# Shaping a minibinder for a DUF2007 domain

The surface covered by this binder is a patch of hydrophobic side chains edged with acidic ones, spread over two helices and their neighbouring loops. It belongs to a DUF2007 domain-containing protein from a Bacteroidales bacterium. All structures and binding effects described here are computed, not measured.

Target sequence: MEQERTVVIREYDSPTEAAIVEGLLKANGIPCFLSNVHNPYPMPLGNSQINNVKLYVLEKDKDAAVALIENPPSED

Starting binder, 78 residues: SEEEEAERELARIILEAPSFGKALKGFSKIFKKYSPDLIERLTDILAEKYGDSKRARRILKYLWEFVKAEKAAQAASQ

Predicted structure:
């Protein structure tokens, strides 16, 4: 018996870009969330420890989420 | 000029981006180069120029969302 798993499908260096994509997925019925997996530093030393915002979806929704991000439904 | 260059970059994204995800990535790069106030004014101009195109209106809606969020972040830092 397997638990439902989340996977990262995108990483964004713009929190705004990530928020728009999250809203798109949720508006189309795909649960998702944003998180940052690196340790935040109060004073980064210029190494690559600071990671982008990661977008998580359920593994079962991965292909649908990727497709939706690239070709959202038209309205008219 | 900076304004003319920014307008051409935004128009290219609106008219030519191969996918929505690519359009959003292009906008994120634009906001790293130009102030949100400039982009807001250019967004108005582009909406007048391309507002009859259904595809362009859809992409411009998300550019407006981008502008709104970036201006809110700018205001919070002041």
């Amino acid at each position: 018996m397997e638990q439902e798993r989340t996977v990262v499908i995108r990483e964004y260096d713009s929190p705004t870009e990530a928020a728009i994509v999250e809203g798109l997925l949720k508006a189309n019925g795909i649960p998702c969330f944003l998180s940052n997996v690196h340790n935040p530093y109060p004073m980064p030393l210029g190494n690559s420890q600071i990671n982008n915002v990661k977008l998580y979806v359920l593994e079962k929704d991965k292909d649908a989420a990727v497709a939706l991000i690239e070709n959202p439904p038209s309205e008219d | 000029s900076e304004e003319e260059e920014a307008e051409r970059e935004l128009a290219r994204i609106i008219l030519e981006a191969p996918s929505f995800g690519k359009a959003l990535k292009g906008f994120s790069k634009i906001f790293k180069k130009y102030s949100p106030d400039l982009i807001e004014r250019l967004t108005d101009i582009l909406a007048e120029k391309y507002g009859d195109s259904k595809r362009a209106r859809r992409i411009l809606k998300y550019l407006w969302e981008f502008v709104k969020a970036e201006k809110a972040a700018q205001a919070a830092s002041q």

One target helix presents T16, E17, I20 and L24, with D13 just before it. Another presents I69 and E70, followed by a tail that includes P72 and D76. The binder meets this surface mainly with its helices 2 and 4. Each trial mutates the running best, initially the starting binder, and is compared with it.

## 1. D44N

Binder D44, in helix 3, has no lasting contact with the target. Does removing its charge with D44N matter?

Result: The mutation is predicted to be tolerated, with no real gain. Asparagine also stays clear of the target, which probably explains the indifference. The running best keeps D44.

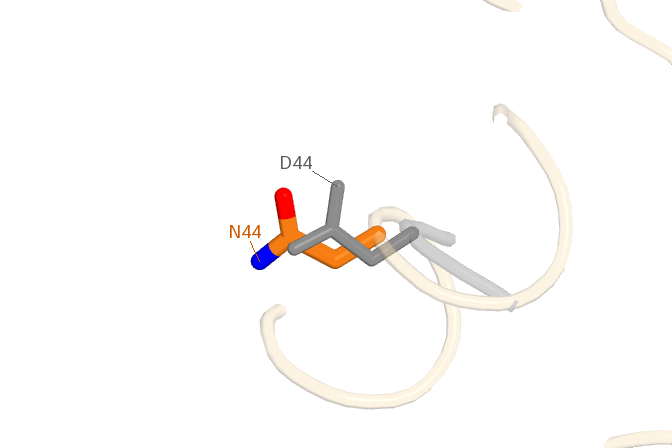
D44N, with the old side chain gray and the new one orange; target residues, blue in these close-ups, are too distant to appear. Each close-up shows one of several predicted models, with close polar atoms joined by dashes; the description keeps to bonds found in a majority of the models.

## 2. F66R

In helix 4, binder F66 lies against target T16, E17 and I20. What happens when F66R trades the ring for a positive charge?

Result: The variant is far less likely to bind, by the model, and is dropped. No reliable arrangement of the complex emerges. Arginine could in principle pair with target E17, but apparently cannot replace the ring's broad nonpolar surface.

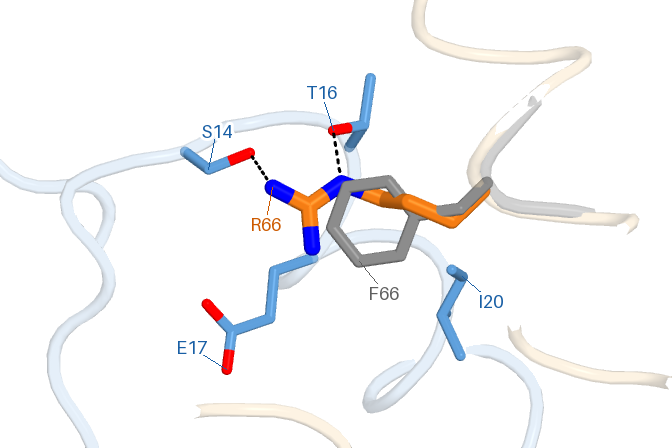
F66R beside target S14, T16, E17 and I20.

## 3. F20E, L24E and F66L

Binder F20 touches target L24 and P72 and shares a backbone hydrogen bond with target E70. Binder L24 and F66 both cover target E17 and I20, with F66 also reaching T16. How do F20E, L24E and F66L fare?

Result: The set is predicted to be severely damaging and is discarded. The binder has no convincing placement, plausibly because two hydrophobic contacts become negative charges facing an acidic target.

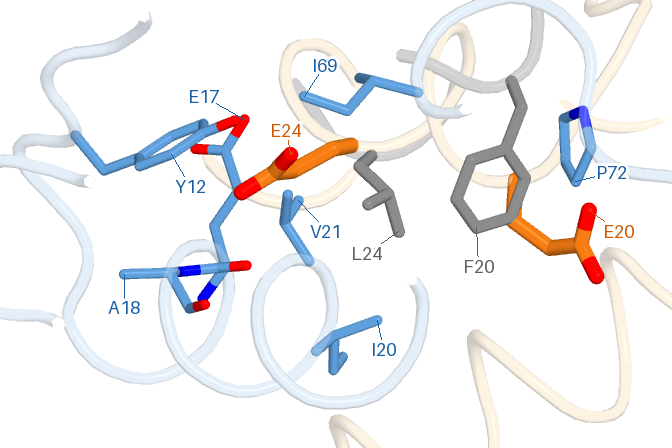
F20E and L24E overlaid on the earlier pose, near target E17, I20, V21, I69 and P72.

## 4. R57I

Binder R57 sits in helix 4 without a consistent target partner. What does the branched, nonpolar replacement R57I do?

Result: The modelled interaction gets weaker, so R57 stays. Isoleucine finds no partner either, and direct contacts do not explain the loss. Removing positive charge near the target's acidic tail is one possible cause.

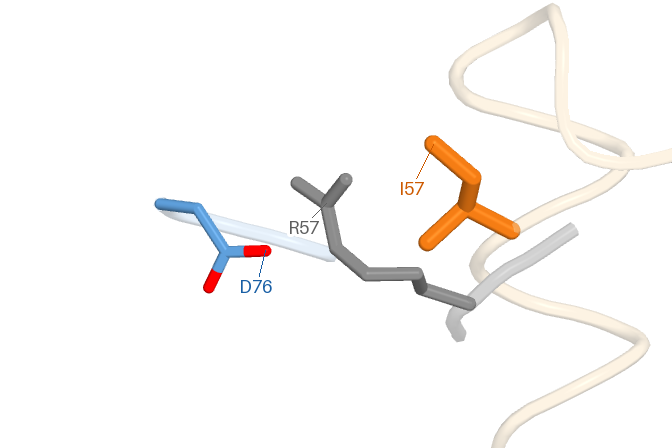
R57I with target D76.

## 5. L24H, K32R and K54H

Binder L24 rests on target E17 and I20, while binder K32 and K54 form salt bridges with target D13 and D76, respectively. What follows from L24H, K32R and K54H?

Result: Binding becomes much less likely, by the model, which cannot place the variant reliably. A polar histidine against target I20 is a reasonable suspect, though this trial cannot separate the mutations. The running best stands.

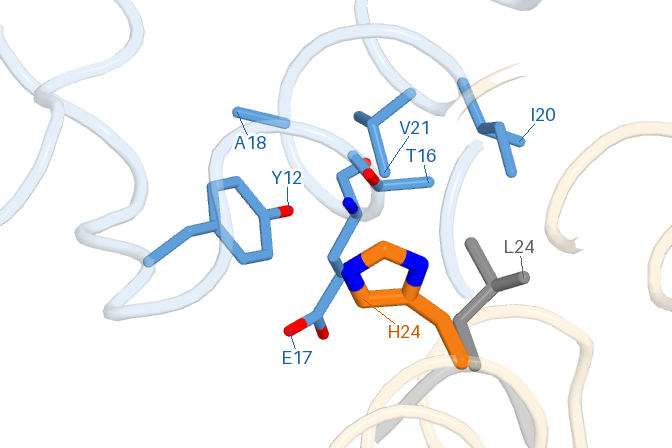
L24H superimposed on the earlier pose, with target T16, E17, I20 and V21.

## 6. G21P

Near the start of helix 2, binder G21 makes a backbone hydrogen bond with target I69. How does G21P, which exchanges flexibility for a rigid ring, affect the design?

Result: The modelled interaction gets stronger, and G21P enters the running best. Proline nestles against target I69 and E70. It cannot donate a backbone hydrogen bond, and binder S19 and F20 also lose their hydrogen bonds to target E70, along with S19's packing there. The ring's contacts, perhaps with a stiffer helix start, seem to outweigh those losses.

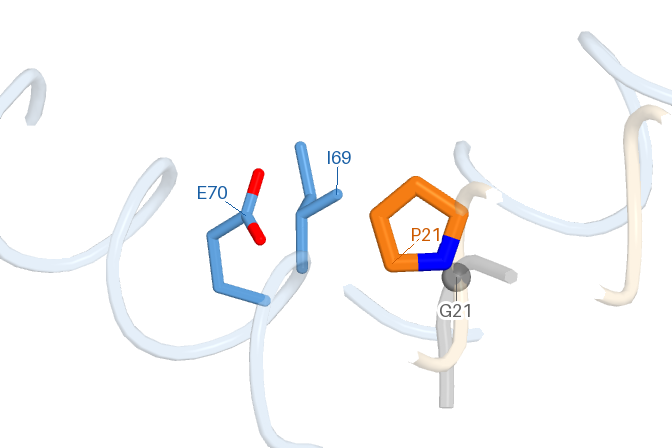
G21P next to target I69 and E70.

## 7. A73L

Binder A73, late in helix 4, makes no regular target contact. Does the larger side chain of A73L change anything?

Result: The variant is about as likely to bind, by the model, and is not adopted. Leucine only grazes target T16, probably too lightly to matter.

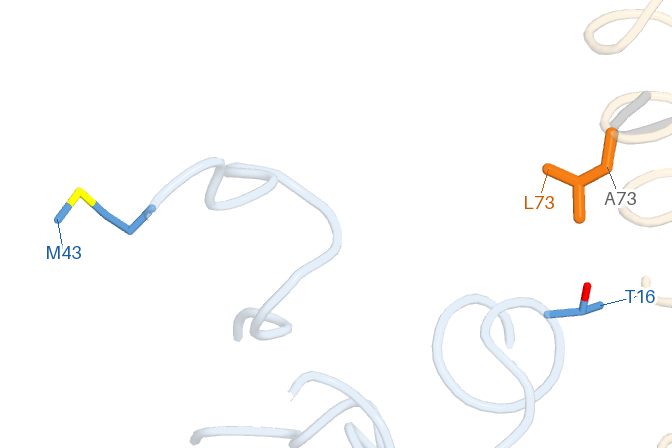
A73L with target T16 and M43.

## 8. P21G, E65D and E70D

Binder P21 meets target I69 and E70, binder E65 leans on target I20, and binder E70 touches and hydrogen-bonds to target T16. What if P21G restores glycine while E65D and E70D shorten the glutamates?

Result: The combination is predicted to be highly damaging, leaves no dependable complex, and is dropped. Glycine supports an interface in the starting design, so the aspartates probably contribute, through shorter reach or a poorer fit to the helix.

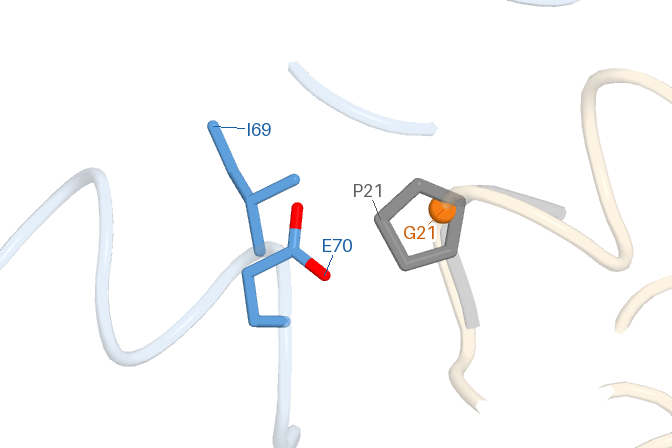
P21G beside target I69 and E70.

## 9. Y62T, F66V and Q74A

Binder Y62 contacts target I20, binder F66 spans target T16, E17 and I20, and binder Q74 has no settled partner. How does helix 4 take the smaller residues of Y62T, F66V and Q74A?

Result: The modelled interaction gets much weaker, and the running best is unchanged. The binder's position becomes uncertain, likely because two aromatic rings no longer cover target I20.

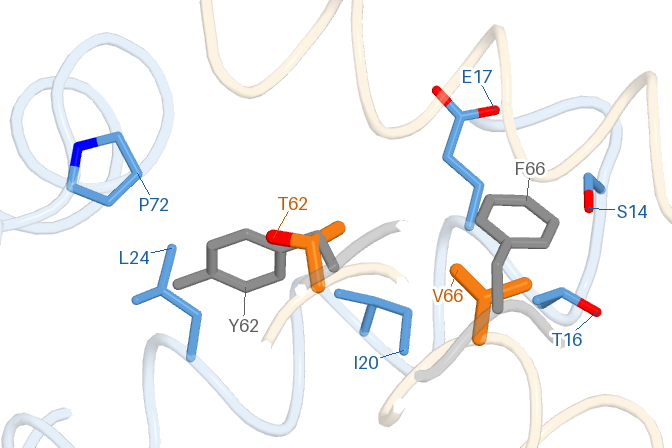
F66V and Y62T among target T16, E17, I20, L24 and P72.

## 10. K54H

In the running best, binder K54 only brushes target D76. What does K54H do on its own?

Result: Histidine is predicted to be tolerated but offers no advantage, so K54 remains. The new residue makes a glancing contact with target S74, apparently trading one marginal contact for another. This makes K54H an unlikely main cause of the loss in trial 5.

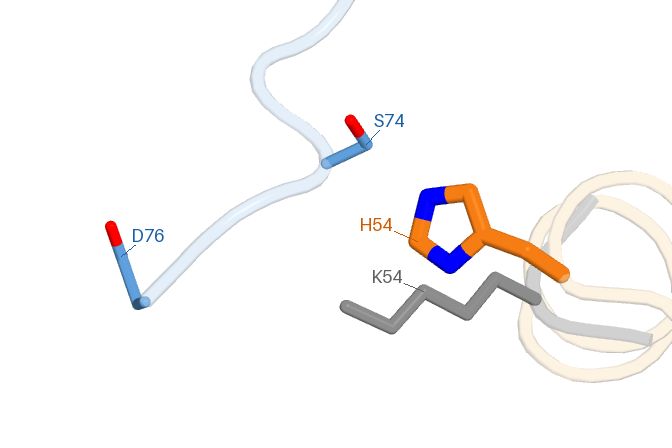
K54H near target S74 and D76.

## 11. L24M, F66P and A73F

Binder L24 and F66 share target E17 and I20, F66 also meets target T16, and binder A73 lacks a regular contact. Where do L24M, F66P and A73F lead?

Result: By the model, this variant is far less likely to bind, and it is set aside without a credible bound structure. Proline at binder position 66 removes the aromatic ring and may also distort helix 4, although the other mutations could contribute.

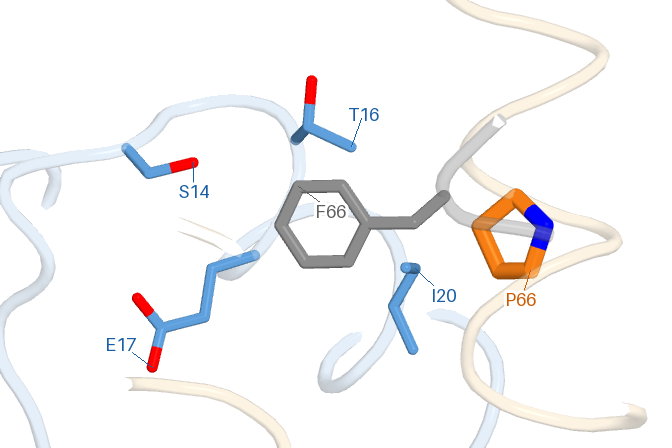
F66P placed on the earlier pose, with target S14, T16, E17 and I20.

## 12. K32R and R58N

Binder K32 forms a salt bridge with target D13, and binder R58 lies against target S74. What comes of pairing K32R with R58N?

Result: The pair is predicted to be advantageous, and both join the running best. Binder R32 keeps the bridge to target D13. Binder N58 still touches target S74 and adds hydrogen bonds to it and to the backbone of target E75. Those bonds may explain the gain, but neither mutation is tested alone.

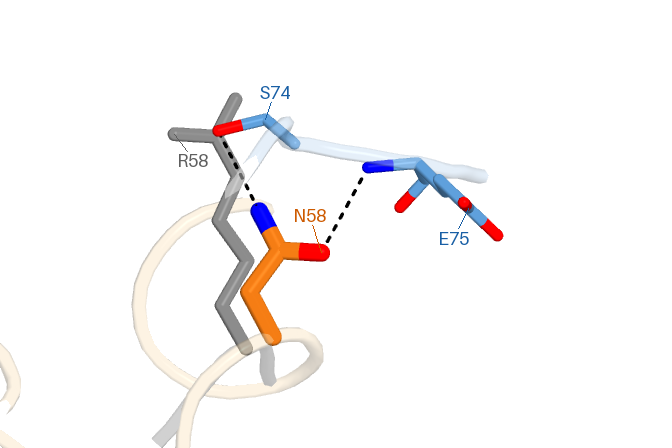
R58N alongside target S74 and E75.

## 13. K25R, F66R and E70T

Binder K25 bridges to target D13 and E17, binder F66 covers target T16, E17 and I20, and binder E70 hydrogen-bonds to that same threonine. How do K25R, F66R and E70T perform?

Result: The modelled interaction gets far weaker, with no trustworthy docking, and none is kept. F66R alone does comparable harm in trial 2, so it could account for this outcome.

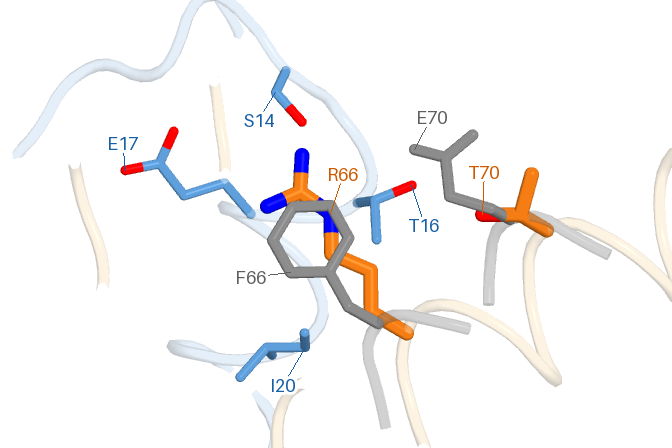
F66R and E70T overlaid on the earlier pose, beside target S14, T16, E17 and I20.

## 14. K22A, L60I and A69I

Binder K22 and L60 have no persistent target contacts, while binder A69 touches target T16. What is the effect of K22A, L60I and A69I?

Result: The design is more likely to bind, by the model, and all three carry forward. Binder I69 retains the contact with target T16, and the other two positions remain out of contact. Isoleucine may cover the threonine more fully, though effects within the binder could matter too.

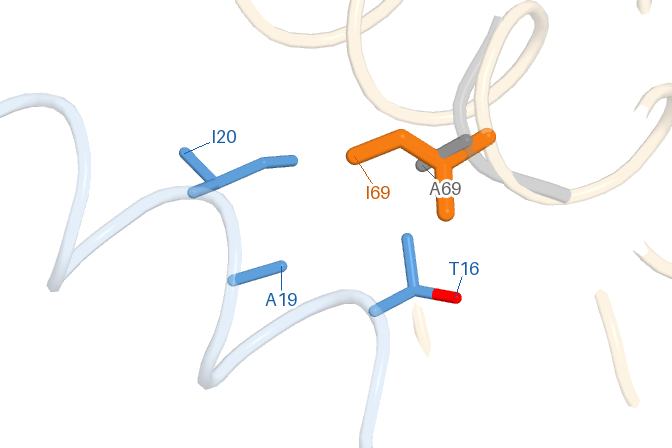
A69I with target T16, A19 and I20.

## 15. E65V, F66K and E70S

Binder E65 touches target I20, binder F66 sits over target T16, E17 and I20, and binder E70 hydrogen-bonds to target T16. What do E65V, F66K and E70S bring?

Result: Together they are predicted to be very damaging and are rejected. No clear binding mode survives. Lysine, like arginine, is probably a poor substitute for the ring, and the neighbouring changes may add to the cost.

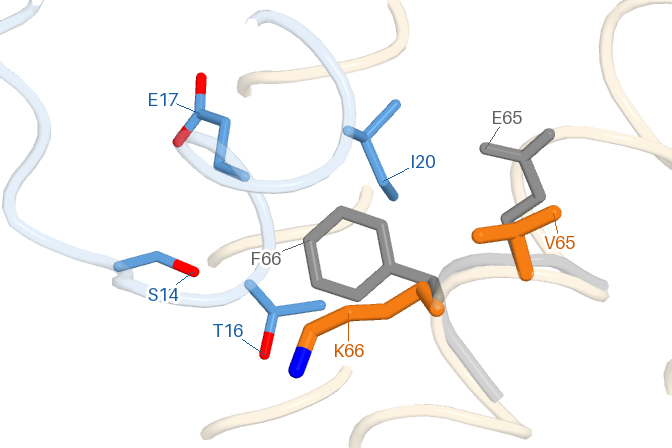
F66K and E65V mapped onto the earlier pose, near target S14, T16, E17 and I20.

## 16. A11R

Binder A11 lies in helix 1, away from the interface. Does adding a positive charge with A11R make a difference?

Result: The modelled interaction stays about the same, and A11 is retained. Arginine makes no lasting contact, presumably being too far from the target's acidic groups.

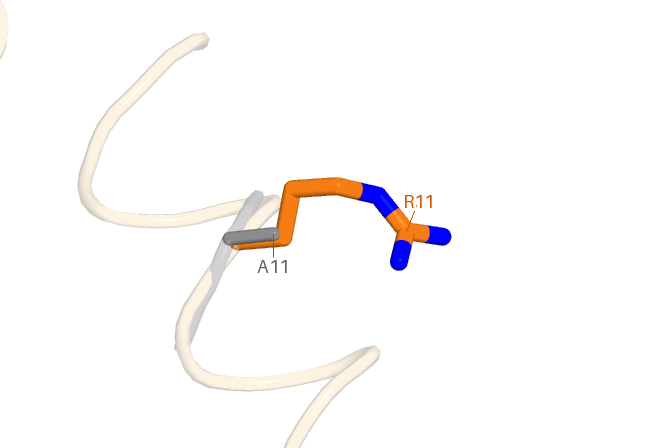
A11R, with no target residue near enough to show.

## 17. L24I, R32H and E65D

Binder L24 contacts target E17 and I20, binder R32 pairs with target D13, and binder E65 rests on target I20. How does the design respond to L24I, R32H and E65D?

Result: It is less likely to bind, by the model, so the running best holds. Binder I24 keeps target E17 but loses I20, binder H32 has no salt bridge, and binder D65 still reaches target I20. Either lost contact could explain the decline.

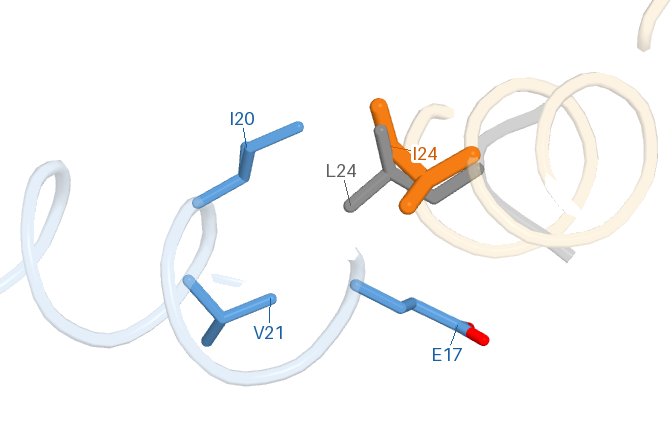
L24I beside target E17, I20 and V21.

## 18. F20N, P21R and E70V

Binder F20 lies on target L24 and P72, binder P21 meets target I69 and E70, and binder E70 hydrogen-bonds to target T16. What happens with F20N, P21R and E70V?

Result: The modelled interaction gets drastically weaker, and the variant is discarded. Its placement is unresolved, perhaps because nonpolar packing from helix 2 and a hydrogen bond from helix 4 are disturbed together.

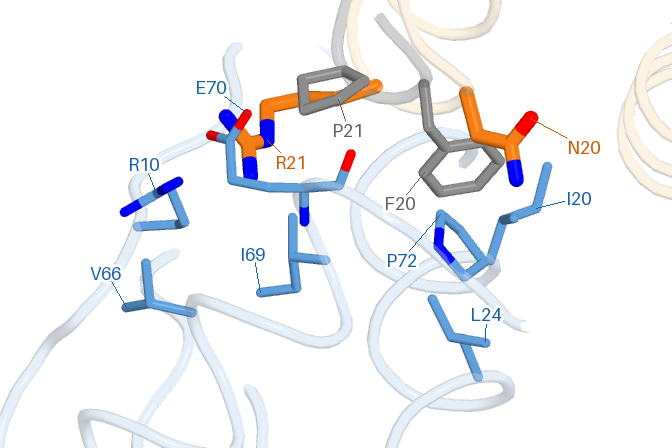
P21R and F20N superimposed on the earlier pose, with target L24, I69, E70 and P72.

## What this target wants from a binder

The overall best design carries G21P, K22A, K32R, R58N, L60I and A69I. By the model, it is far more likely to bind than the starting binder, and its interface is confidently predicted.

Final sequence: SEEEEAERELARIILEAPSFPAALKGFSKIFRKYSPDLIERLTDILAEKYGDSKRARNIIKYLWEFVKIEKAAQAASQ

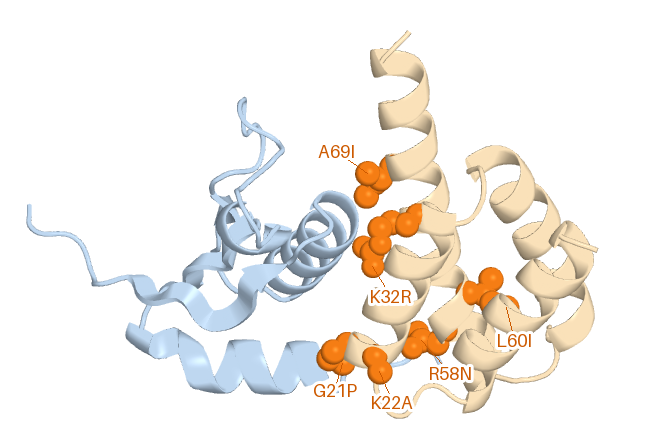
The final complex, with the target pale blue, the binder pale orange and side chains that differ from the start as orange spheres.

The predictions favor a hydrophobic cover for the target helix bearing T16, E17 and I20. Binder F66 touches all three, and every variant that replaces this aromatic ring fares far worse, although only arginine is tested alone. Binder L24, Y62 and E65 surround target I20, while binder I69 and the hydrogen-bonding E70 meet target T16. Nearby, the favored design sets the ring of binder F20 against target L24 and P72, and binder P21 against target I69 and E70. That proline is the only gain traced to a single mutation.

Around this core, the predictions favor long, positive side chains within reach of the target's acids. Binder K25 pairs with target D13 and E17, and binder R32 with target D13. At the tail, binder R57 and K61 bridge to target D76 and E75, respectively. The hydrogen bonds that binder N58 makes in trial 12 are not among the final contacts, so they are a less certain guide.

The computed results argue against putting charged or polar residues at binder positions 20, 24 and 66, shrinking the aromatic rings, or removing the positive charge at 32 or 57, though much of this evidence comes from combined mutations. The single changes tried at binder positions 11, 44, 54 and 73 make little predicted difference.